# Nanobody side chains against an addiction module antitoxin

The site on this addiction module antitoxin, from the Terrabacteria group, posed a mixed chemical problem. Hydrophobic helix side chains lay beside a strand with backbone groups available for hydrogen bonding, and both were surrounded by acidic and basic residues. A binder had to cover the nonpolar surface while accommodating the polar groups around it.

Target sequence: MYRVEISPAADRDLEKLKSRIRMQDFEQLRNAVRSLAEEPRPRGVRKIRGTKKAYRIRVGNYRVVYDVYDSDNLVLILQIARRSETTYRQ

Starting nanobody (VHH) sequence: EVQLVESGGGVVQPGRSLRLSCAASGFFFSFYYMHWVRQAPGKGLEWIGNINQDGSTEYNPSLKSLVTISRDDSTNTLYLQMNSLRAEDTAIYYCARLLIYYGNHSYWGKGTLVTVSS

A model of the two together, with the target as the first chain:
């Protein structure tokens, strides 16, 4: 079982979503985050090219970018963004 | 603003049970891994346990038989159930949103004091 932690950047992403997110998308995101604890590389996941441990999943109108640290049993959520936004903001 | 407010502390007799609550606000509580930590007078911090987003828990092995952590995501509340309380359980009890990877971005409540005394 992996711990799922929210990075400061993803925390800010969630703050921006509080007033705008639809209930269906909120529930899908919550369920996706919960599921990463059991399976950090779900069916349909994409590994982000040029990284060792970063992955991306699509959740409704959103994408979730995260690192997986297998030796620490840790998933670190890096970004939660609406699909119309640029995924690579760094 | 992230806020964590513990409640339910007080003076209790040995052998009794007590449930502490932690009211969370200012963030989407259901997305976060949460912890309970305590500090006895004159002692360092002692980790009690944590609870994942799916409700699964881990406990300090020395406390595992005495405590239960639960969460209610519909009310943004974290709970600590303590049973068979002893004088050594006298402490300030904190709930916390801890980040292991970014340790300096952790948030703590003010704590609630539990005194176990006849």
């Amino acid at each position: 079982m992996y711990r799922v932690e929210i990075s400061p950047a993803a925390d800010r992403d969630l703050e921006k979503l509080k007033s705008r997110i639809r209930m269906q998308d909120f529930e899908q995101l919550r369920n996706a985050v919960r599921s990463l604890a059991e399976e950090p590389r779900p069916r349909g996941v994409r590994k982000i090219r040029g990284t060792k441990k970063a992955y991306r999943i699509r959740v409704g109108n959103y994408r979730v970018v995260y690192d997986v640290y297998d030796s620490d049993n840790l998933v670190l959520i890096l970004q939660i963004a609406r699909r119309s936004e640029t995924t690579y903001r760094q | 603003e992230v806020q964590l407010v513990e409640s339910g502390g007080g003076v209790v007799q040995p052998g009794r049970s007590l449930r502490l609550s932690c009211a969370a606000s200012g963030f989407f509580f259901s997305f976060y891994y949460m912890h309970w930590v305590r500090q006895a007078p004159g002692k360092g911090l002692e980790w009690i346990g944590n609870i994942n987003q799916d409700g699964s828990t881990e406990y300090n092995p020395s406390l595992k038989s005495l405590v239960t952590i639960s969460r209610d995501d519909s009310t943004n509340t974290l709970y600590l159930q303590m049973n068979s309380l002893r004088a050594e359980d006298t402490a300030i009890y904190y709930c916390a949103r801890l980040l292991i990877y970014y340790g300096n971005h952790s948030y703590w409540g003010k704590g609630t004091l539990v005194t176990v005394s006849s």

All structures and binding outcomes described here were predicted computationally, and none was measured. Residues are numbered sequentially along each chain, without an antibody numbering scheme. Each design was made from and compared with the reference, the best design up to that point, and every replacement was in the binder.

## CDR1 and CDR2 against the helices and first strand

Y32S, in CDR1, ranked worse than the starting design. Tyr32 had rested against target Ile6 and Leu14 and hydrogen bonded to target Asp11. With serine, the binder could not be placed reliably, perhaps because so short a side chain could reach neither the nonpolar patch nor the carboxylate.

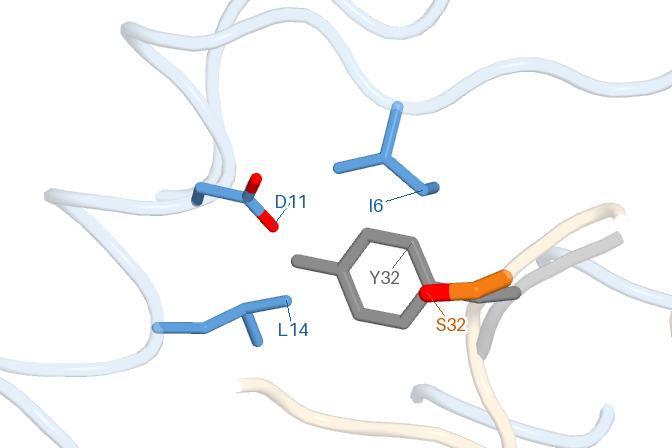
Y32S is shown with target Ile6, Asp11 and Leu14, with the old side chain in gray, the new one in orange and target residues in blue. These views use one predicted model apiece and draw its polar contacts as dashes; the text follows the consensus of the predictions, so the two can differ.

At the next CDR1 position, Y33V was predicted to be strongly beneficial, and this design became the reference. Tyr33 had packed against target Arg3, whereas the valine only grazed target Arg3 and Val4. These contacts did not explain the gain, although a smaller side chain may have let the neighboring loops settle more comfortably against the strand.

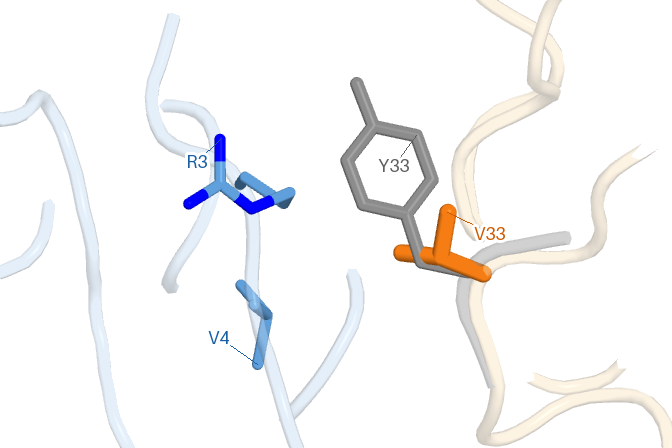
Y33V is shown beside target Arg3 and Val4.

The CDR2 replacement D54W was expected to hurt. Asp54 had sat near the like charge of target Glu38, and tryptophan removed that pairing while covering target Met1, Val4, Arg34 and Ala37. However, binder Asn52 lost its hydrogen bond to the backbone of target Tyr2, and binder Ser30 and Gln53 lost their packing against target Arg30 and Val33, respectively. The bulky indole seemed to gain its contacts at its neighbors' expense.

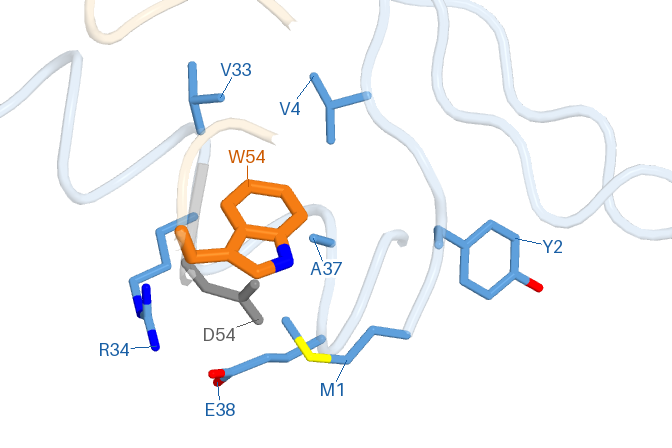
D54W is shown with target Met1, Tyr2, Val4, Val33, Arg34, Ala37 and Glu38.

F31Y ranked far worse. In CDR1, Phe31 had nestled among the target's helical residues Leu14, Phe26, Leu29, Arg30 and Val33, and the tyrosine design yielded no dependable binding geometry. The added hydroxyl probably lacked room or a polar partner in this largely hydrophobic pocket.

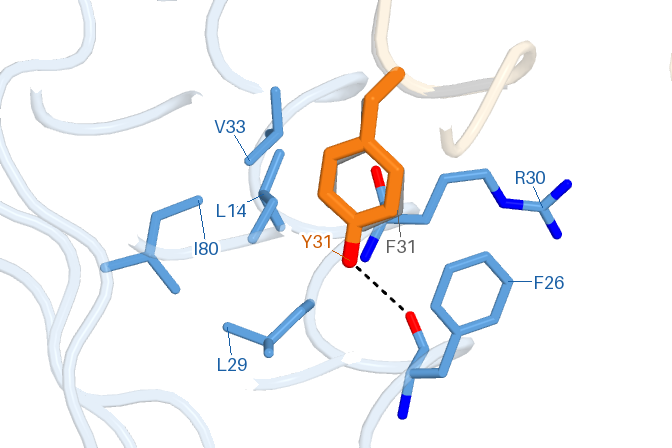
F31Y is shown among target Leu14, Phe26, Leu29, Arg30, Val33 and Ile80.

In CDR2, Q53Y was predicted to be strongly deleterious. Gln53 had bridged strand and helix, hydrogen bonding to the backbone of target Val4 while lying against target Val33 and Arg34. With tyrosine the placement of the binder became uncertain, suggesting that a rigid ring could not stand in for the slender, flexible amide side chain.

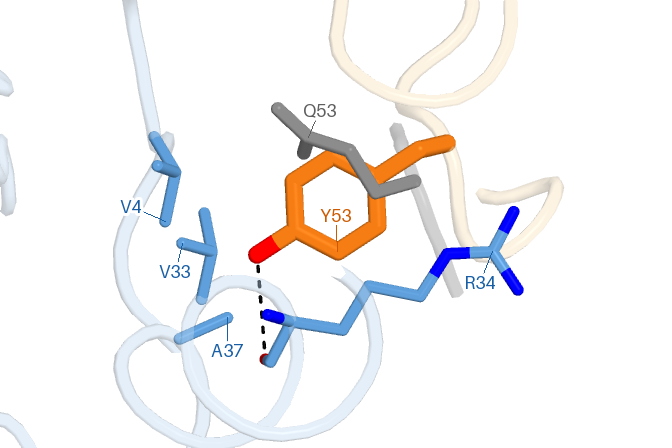
Q53Y is shown with target Val4, Val33, Arg34 and Ala37.

A design combining Y32H in CDR1 with R97H in CDR3 ranked far worse. Both original residues had engaged target Asp11, Tyr32 through a hydrogen bond and Arg97 through a salt bridge, and no trustworthy complex emerged without them. Histidine is shorter than arginine and mostly uncharged, so loss of the salt bridge was a plausible cause, but this design did not separate the replacements.

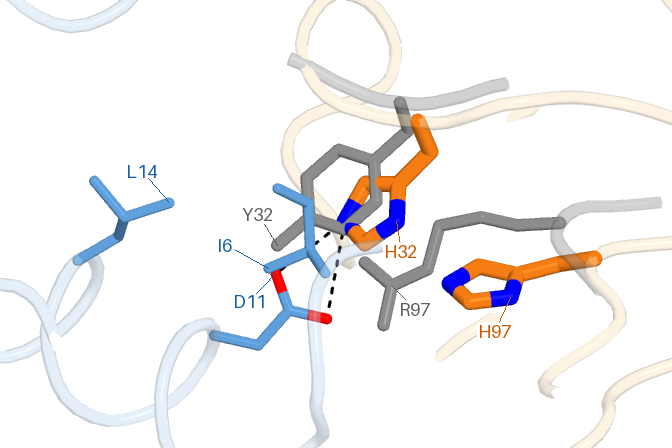
Y32H and R97H are shown with target Ile6, Asp11 and Leu14.

F27H, in CDR1, was expected to hurt. Phe27 had only brushed target Lys18, and histidine made fuller contact with it. Meanwhile, the backbone hydrogen bond from binder Gly26 to that lysine disappeared, as did the packing of binder Tyr32 against target Leu14. Closer contact at one position may have shifted the rest of the loop.

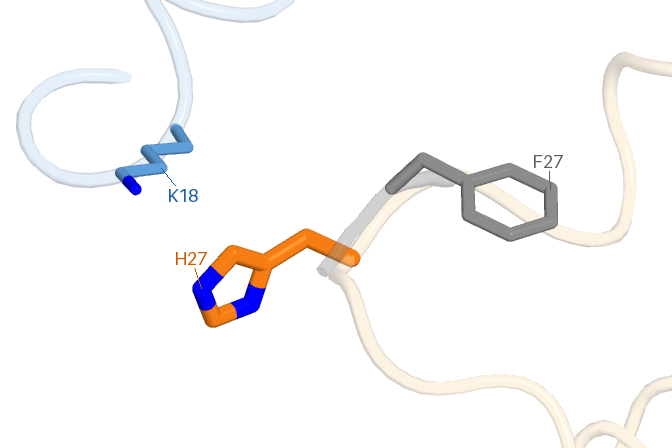
F27H is shown near target Lys18, with the old binder superimposed on the new pose.

Q53W ranked far below the reference. Where Gln53 had bonded to the backbone of target Val4 and touched target Val33 and Arg34, tryptophan left the complex poorly defined. As with tyrosine, an aromatic side chain appeared ill suited to this space between strand and helix.

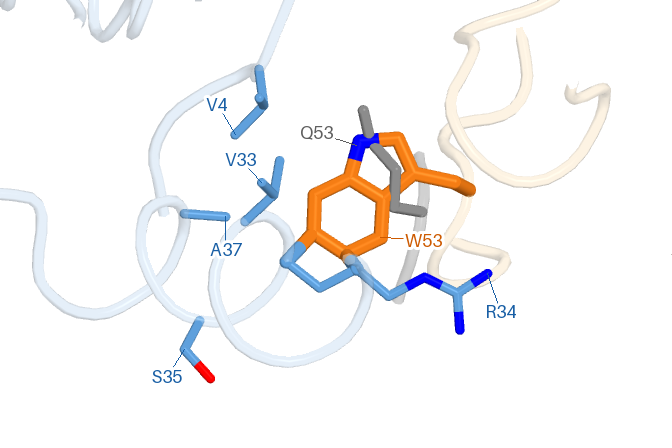
Q53W is shown with target Val4, Val33, Arg34, Ser35 and Ala37.

The prediction for F28P, in CDR1, was strongly deleterious. Phe28 had covered target Leu14, Lys18 and Phe26, and proline no longer reached the lysine. Binder Gly26 also lost its hydrogen bond to target Lys18, and binder Gln53 came away from target Val33. Both proline's smaller surface and its constrained backbone could have contributed.

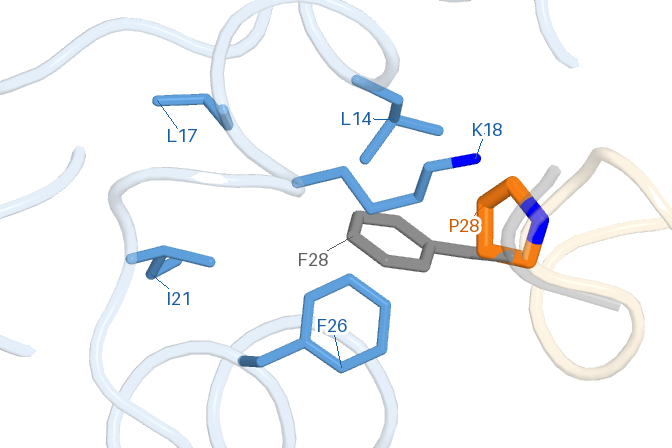
F28P is shown with target Leu14, Leu17, Lys18, Ile21 and Phe26.

Y32F ranked worse. Phenylalanine preserved the packing against target Ile6 and Leu14 but could not hydrogen bond to target Asp11. Since only the hydroxyl had been removed, this suggested that the polar contact had value of its own.

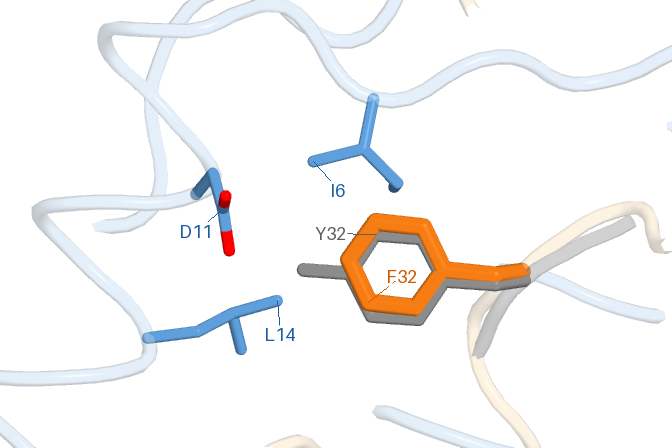
Y32F is shown beside target Ile6, Asp11 and Leu14.

S30R was expected to hurt considerably. Ser30 in CDR1 had lain against target Arg30, and the arginine design had no reliably predicted arrangement. A long, positive side chain facing another arginine may have brought both crowding and repulsion.

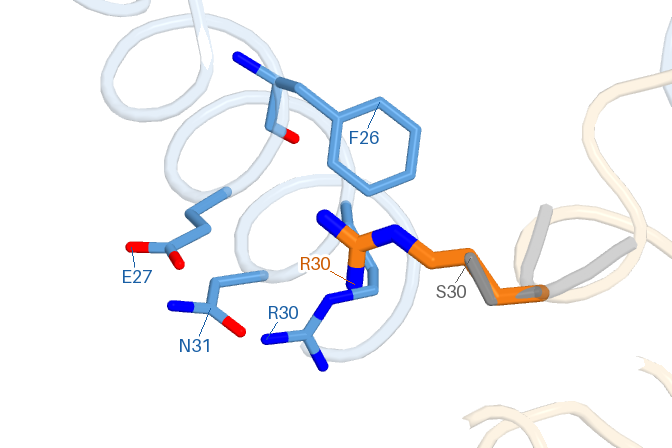
S30R is shown with target Phe26, Glu27, Arg30 and Asn31, with the variant superimposed on the earlier design's pose.

Together, the CDR1 replacements G26D and S30A were predicted to be deleterious. Asp26 kept the backbone hydrogen bond to target Lys18, and Ala30 still touched target Arg30. Farther away, binder Gln53 gained contact with target Val4 and binder Glu58 formed a salt bridge with target Arg3, while binder Leu99 and Tyr101 parted from target Glu5 and Tyr69, respectively. This hinted at a shift unfavorable to CDR3, which could not be assigned to either replacement alone.

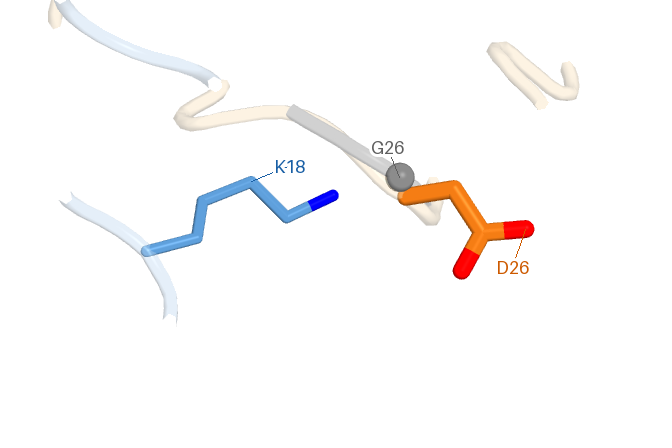
G26D is shown beside target Lys18.

## CDR3 along the strand

I100R was expected to help, and it joined Y33V in the reference. Ile100 had formed a backbone hydrogen bond to target Glu5. Arginine kept that bond and extended to target Asp72, packing against it and forming a salt bridge. The new charge pair apparently outweighed both the proximity of positive target Arg3 and the loss of contacts from binder Tyr102 to target Ser7 and Leu76.

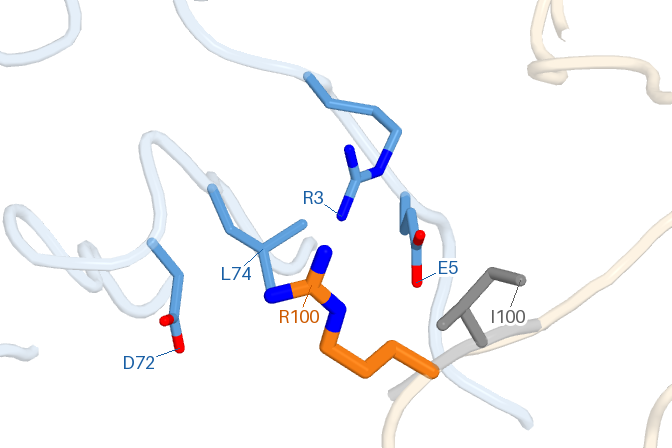
I100R is shown with target Arg3, Glu5, Asp72 and Leu74.

## The hydrophobic pocket and its polar surroundings

Y32S combined with D54G ranked worse than this new reference. Ser32 made no lasting contact where tyrosine had engaged target Ile6, Asp11 and Leu14. Gly54 removed the negative charge near target Glu38 and only skimmed target Arg34.

Other binder residues adjusted: Phe28 reached target Glu15, Phe31 reached target Ile6, and Arg97 bonded to that isoleucine's backbone. Binder Gly26 and Gln53, however, lost their respective contacts with target Lys18 and Val33. The outcome was consistent with that of Y32S alone, though the glycine's share remained unknown.

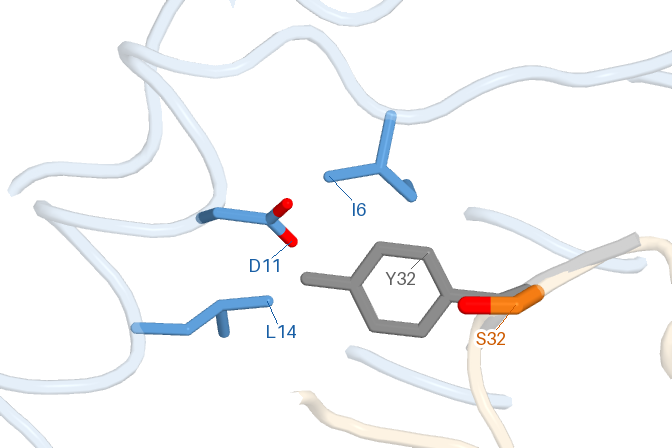
Y32S is shown with target Ile6, Asp11 and Leu14.

Pairing Q53Y with D54G was predicted to be strongly deleterious. Gln53 had held the backbone of target Val4 and touched target Val33, and the altered CDR2 gave no convincing bound structure. A small, flexible neighbor in place of Asp54 evidently did not make tyrosine acceptable here.

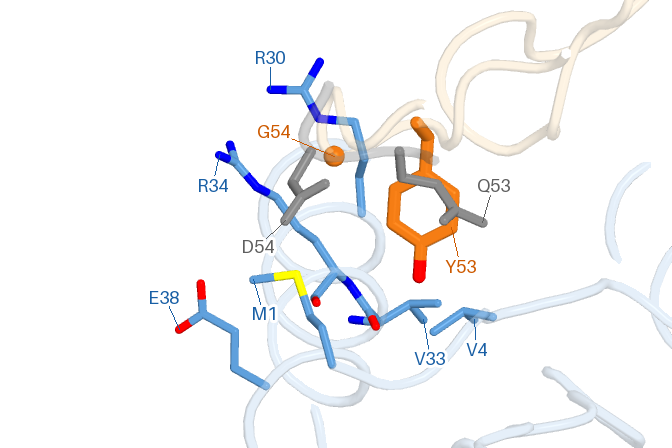
Q53Y and D54G are shown with target Met1, Val4, Arg30, Val33, Arg34 and Glu38.

The F31I design ranked far worse. Isoleucine retained contact with target Leu14, Phe26 and Val33 but missed target Leu29 and Arg30. In CDR3, Leu99 and Tyr101 also lost their packing against target Glu5 and Tyr69. Taken with F31Y, this suggested that the pocket required the reach and flat shape of a phenyl ring as well as its hydrophobicity.

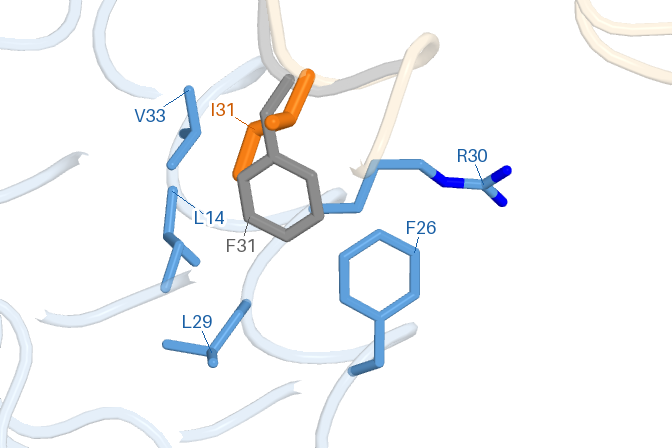
F31I is shown among target Leu14, Phe26, Leu29, Arg30 and Val33.

Y32F, now alongside binder Arg100, was again expected to hurt. The ring still lay against target Ile6 and Leu14, but the hydrogen bond to target Asp11 was gone. The preference for a donor at this position thus seemed to hold in both backgrounds.

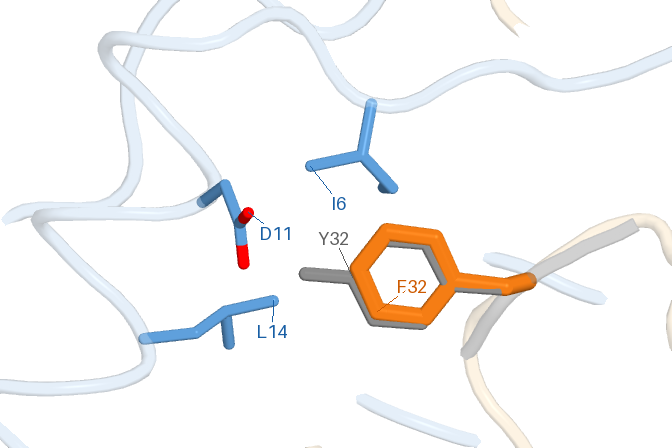
Y32F is shown with target Ile6, Asp11 and Leu14.

V33E in CDR1 and Y101W in CDR3 together ranked far worse. The binder's valine had packed against target Arg3 in this reference, and glutamate formed a salt bridge there but also approached the negative target Glu5. Tyr101 had touched target Tyr69 and Leu74 and hydrogen bonded to target Asp72, whereas tryptophan merely rested on target Asp72 and Leu74.

Binder Arg100 lost its salt bridge to target Asp72, and binder Leu99 left target Glu5. New packing by binder Asp54, Arg100 and Tyr102, against target Met1, Arg3 and Leu76 respectively, did not compensate. Charge repulsion and the lost polar contacts were both plausible causes, and neither replacement was tested alone.

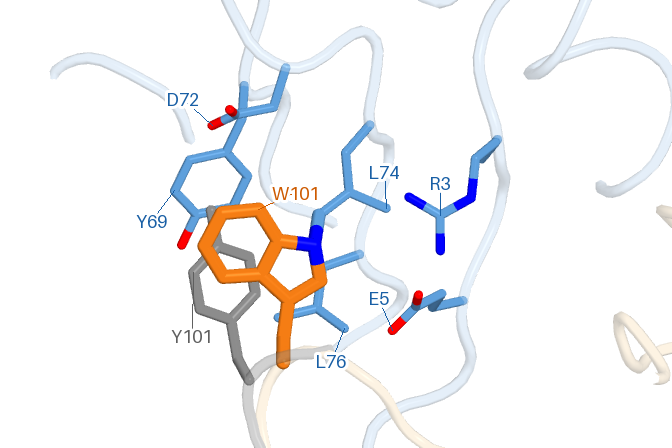
Y101W is shown with target Arg3, Glu5, Tyr69, Asp72, Leu74 and Leu76.

Y32H with D54G was predicted to be beneficial, and both replacements were carried forward. His32 gave up tyrosine's contact with target Leu14 but kept the packing against target Ile6 and the hydrogen bond to target Asp11. Gly54 removed the like charge near target Glu38 and lightly touched target Arg34. Binder Tyr102 regained target Leu76, while binder Gly26 lost its bond to target Lys18.

This design differed from the Y32S and D54G pair only at position 32, so histidine was favored over serine, probably because it preserved those contacts. Whether histidine, glycine or both produced the gain over the reference remained unresolved.

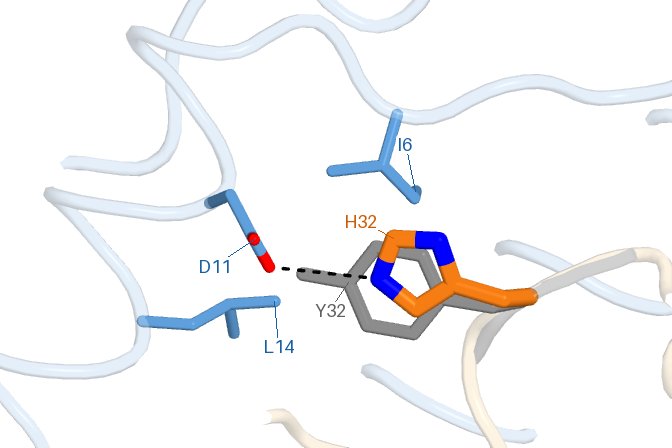
Y32H is shown beside target Ile6, Asp11 and Leu14.

## The interface as a whole

The best design carried Y32H, Y33V, D54G and I100R. It ranked far better than the start, and its interface was predicted with confidence.

Final sequence: EVQLVESGGGVVQPGRSLRLSCAASGFFFSFHVMHWVRQAPGKGLEWIGNINQGGSTEYNPSLKSLVTISRDDSTNTLYLQMNSLRAEDTAIYYCARLLRYYGNHSYWGKGTLVTVSS

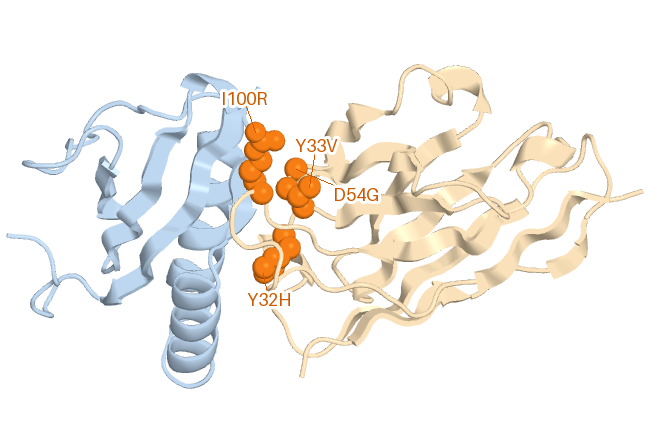
The whole final complex is shown with the target in pale blue, the binder in pale orange and the side chains that differ from the start as orange spheres.

Against the target's helices, the predictions favored phenylalanine at binder positions 28 and 31, where the rings covered target Leu14 and Phe26 and their neighbors. Beside target Asp11, they favored a ring able to donate a hydrogen bond at position 32, tyrosine or histidine, with binder Arg97 retained for its salt bridge. Along the first strand, they preferred a compact valine at binder position 33 and glutamine at 53 to bond to the target backbone. In CDR3, the best design engaged target Asp72 through both Arg100 and Tyr101, while Leu99, Tyr102 and His105 gathered around target Pro8. Glycine at binder position 54 was favored only in combination with His32.

The predictions argued against aromatic bulk at binder positions 53 and 54, arginine at 30, proline at 28, and tyrosine or isoleucine at 31. They also disfavored new contacts that came with the loss of neighboring hydrogen bonds, as with histidine at binder position 27. Overall, they favored keeping the hydrophobic pocket closely filled while giving target Asp11, Asp72 and the strand backbone suitable polar partners.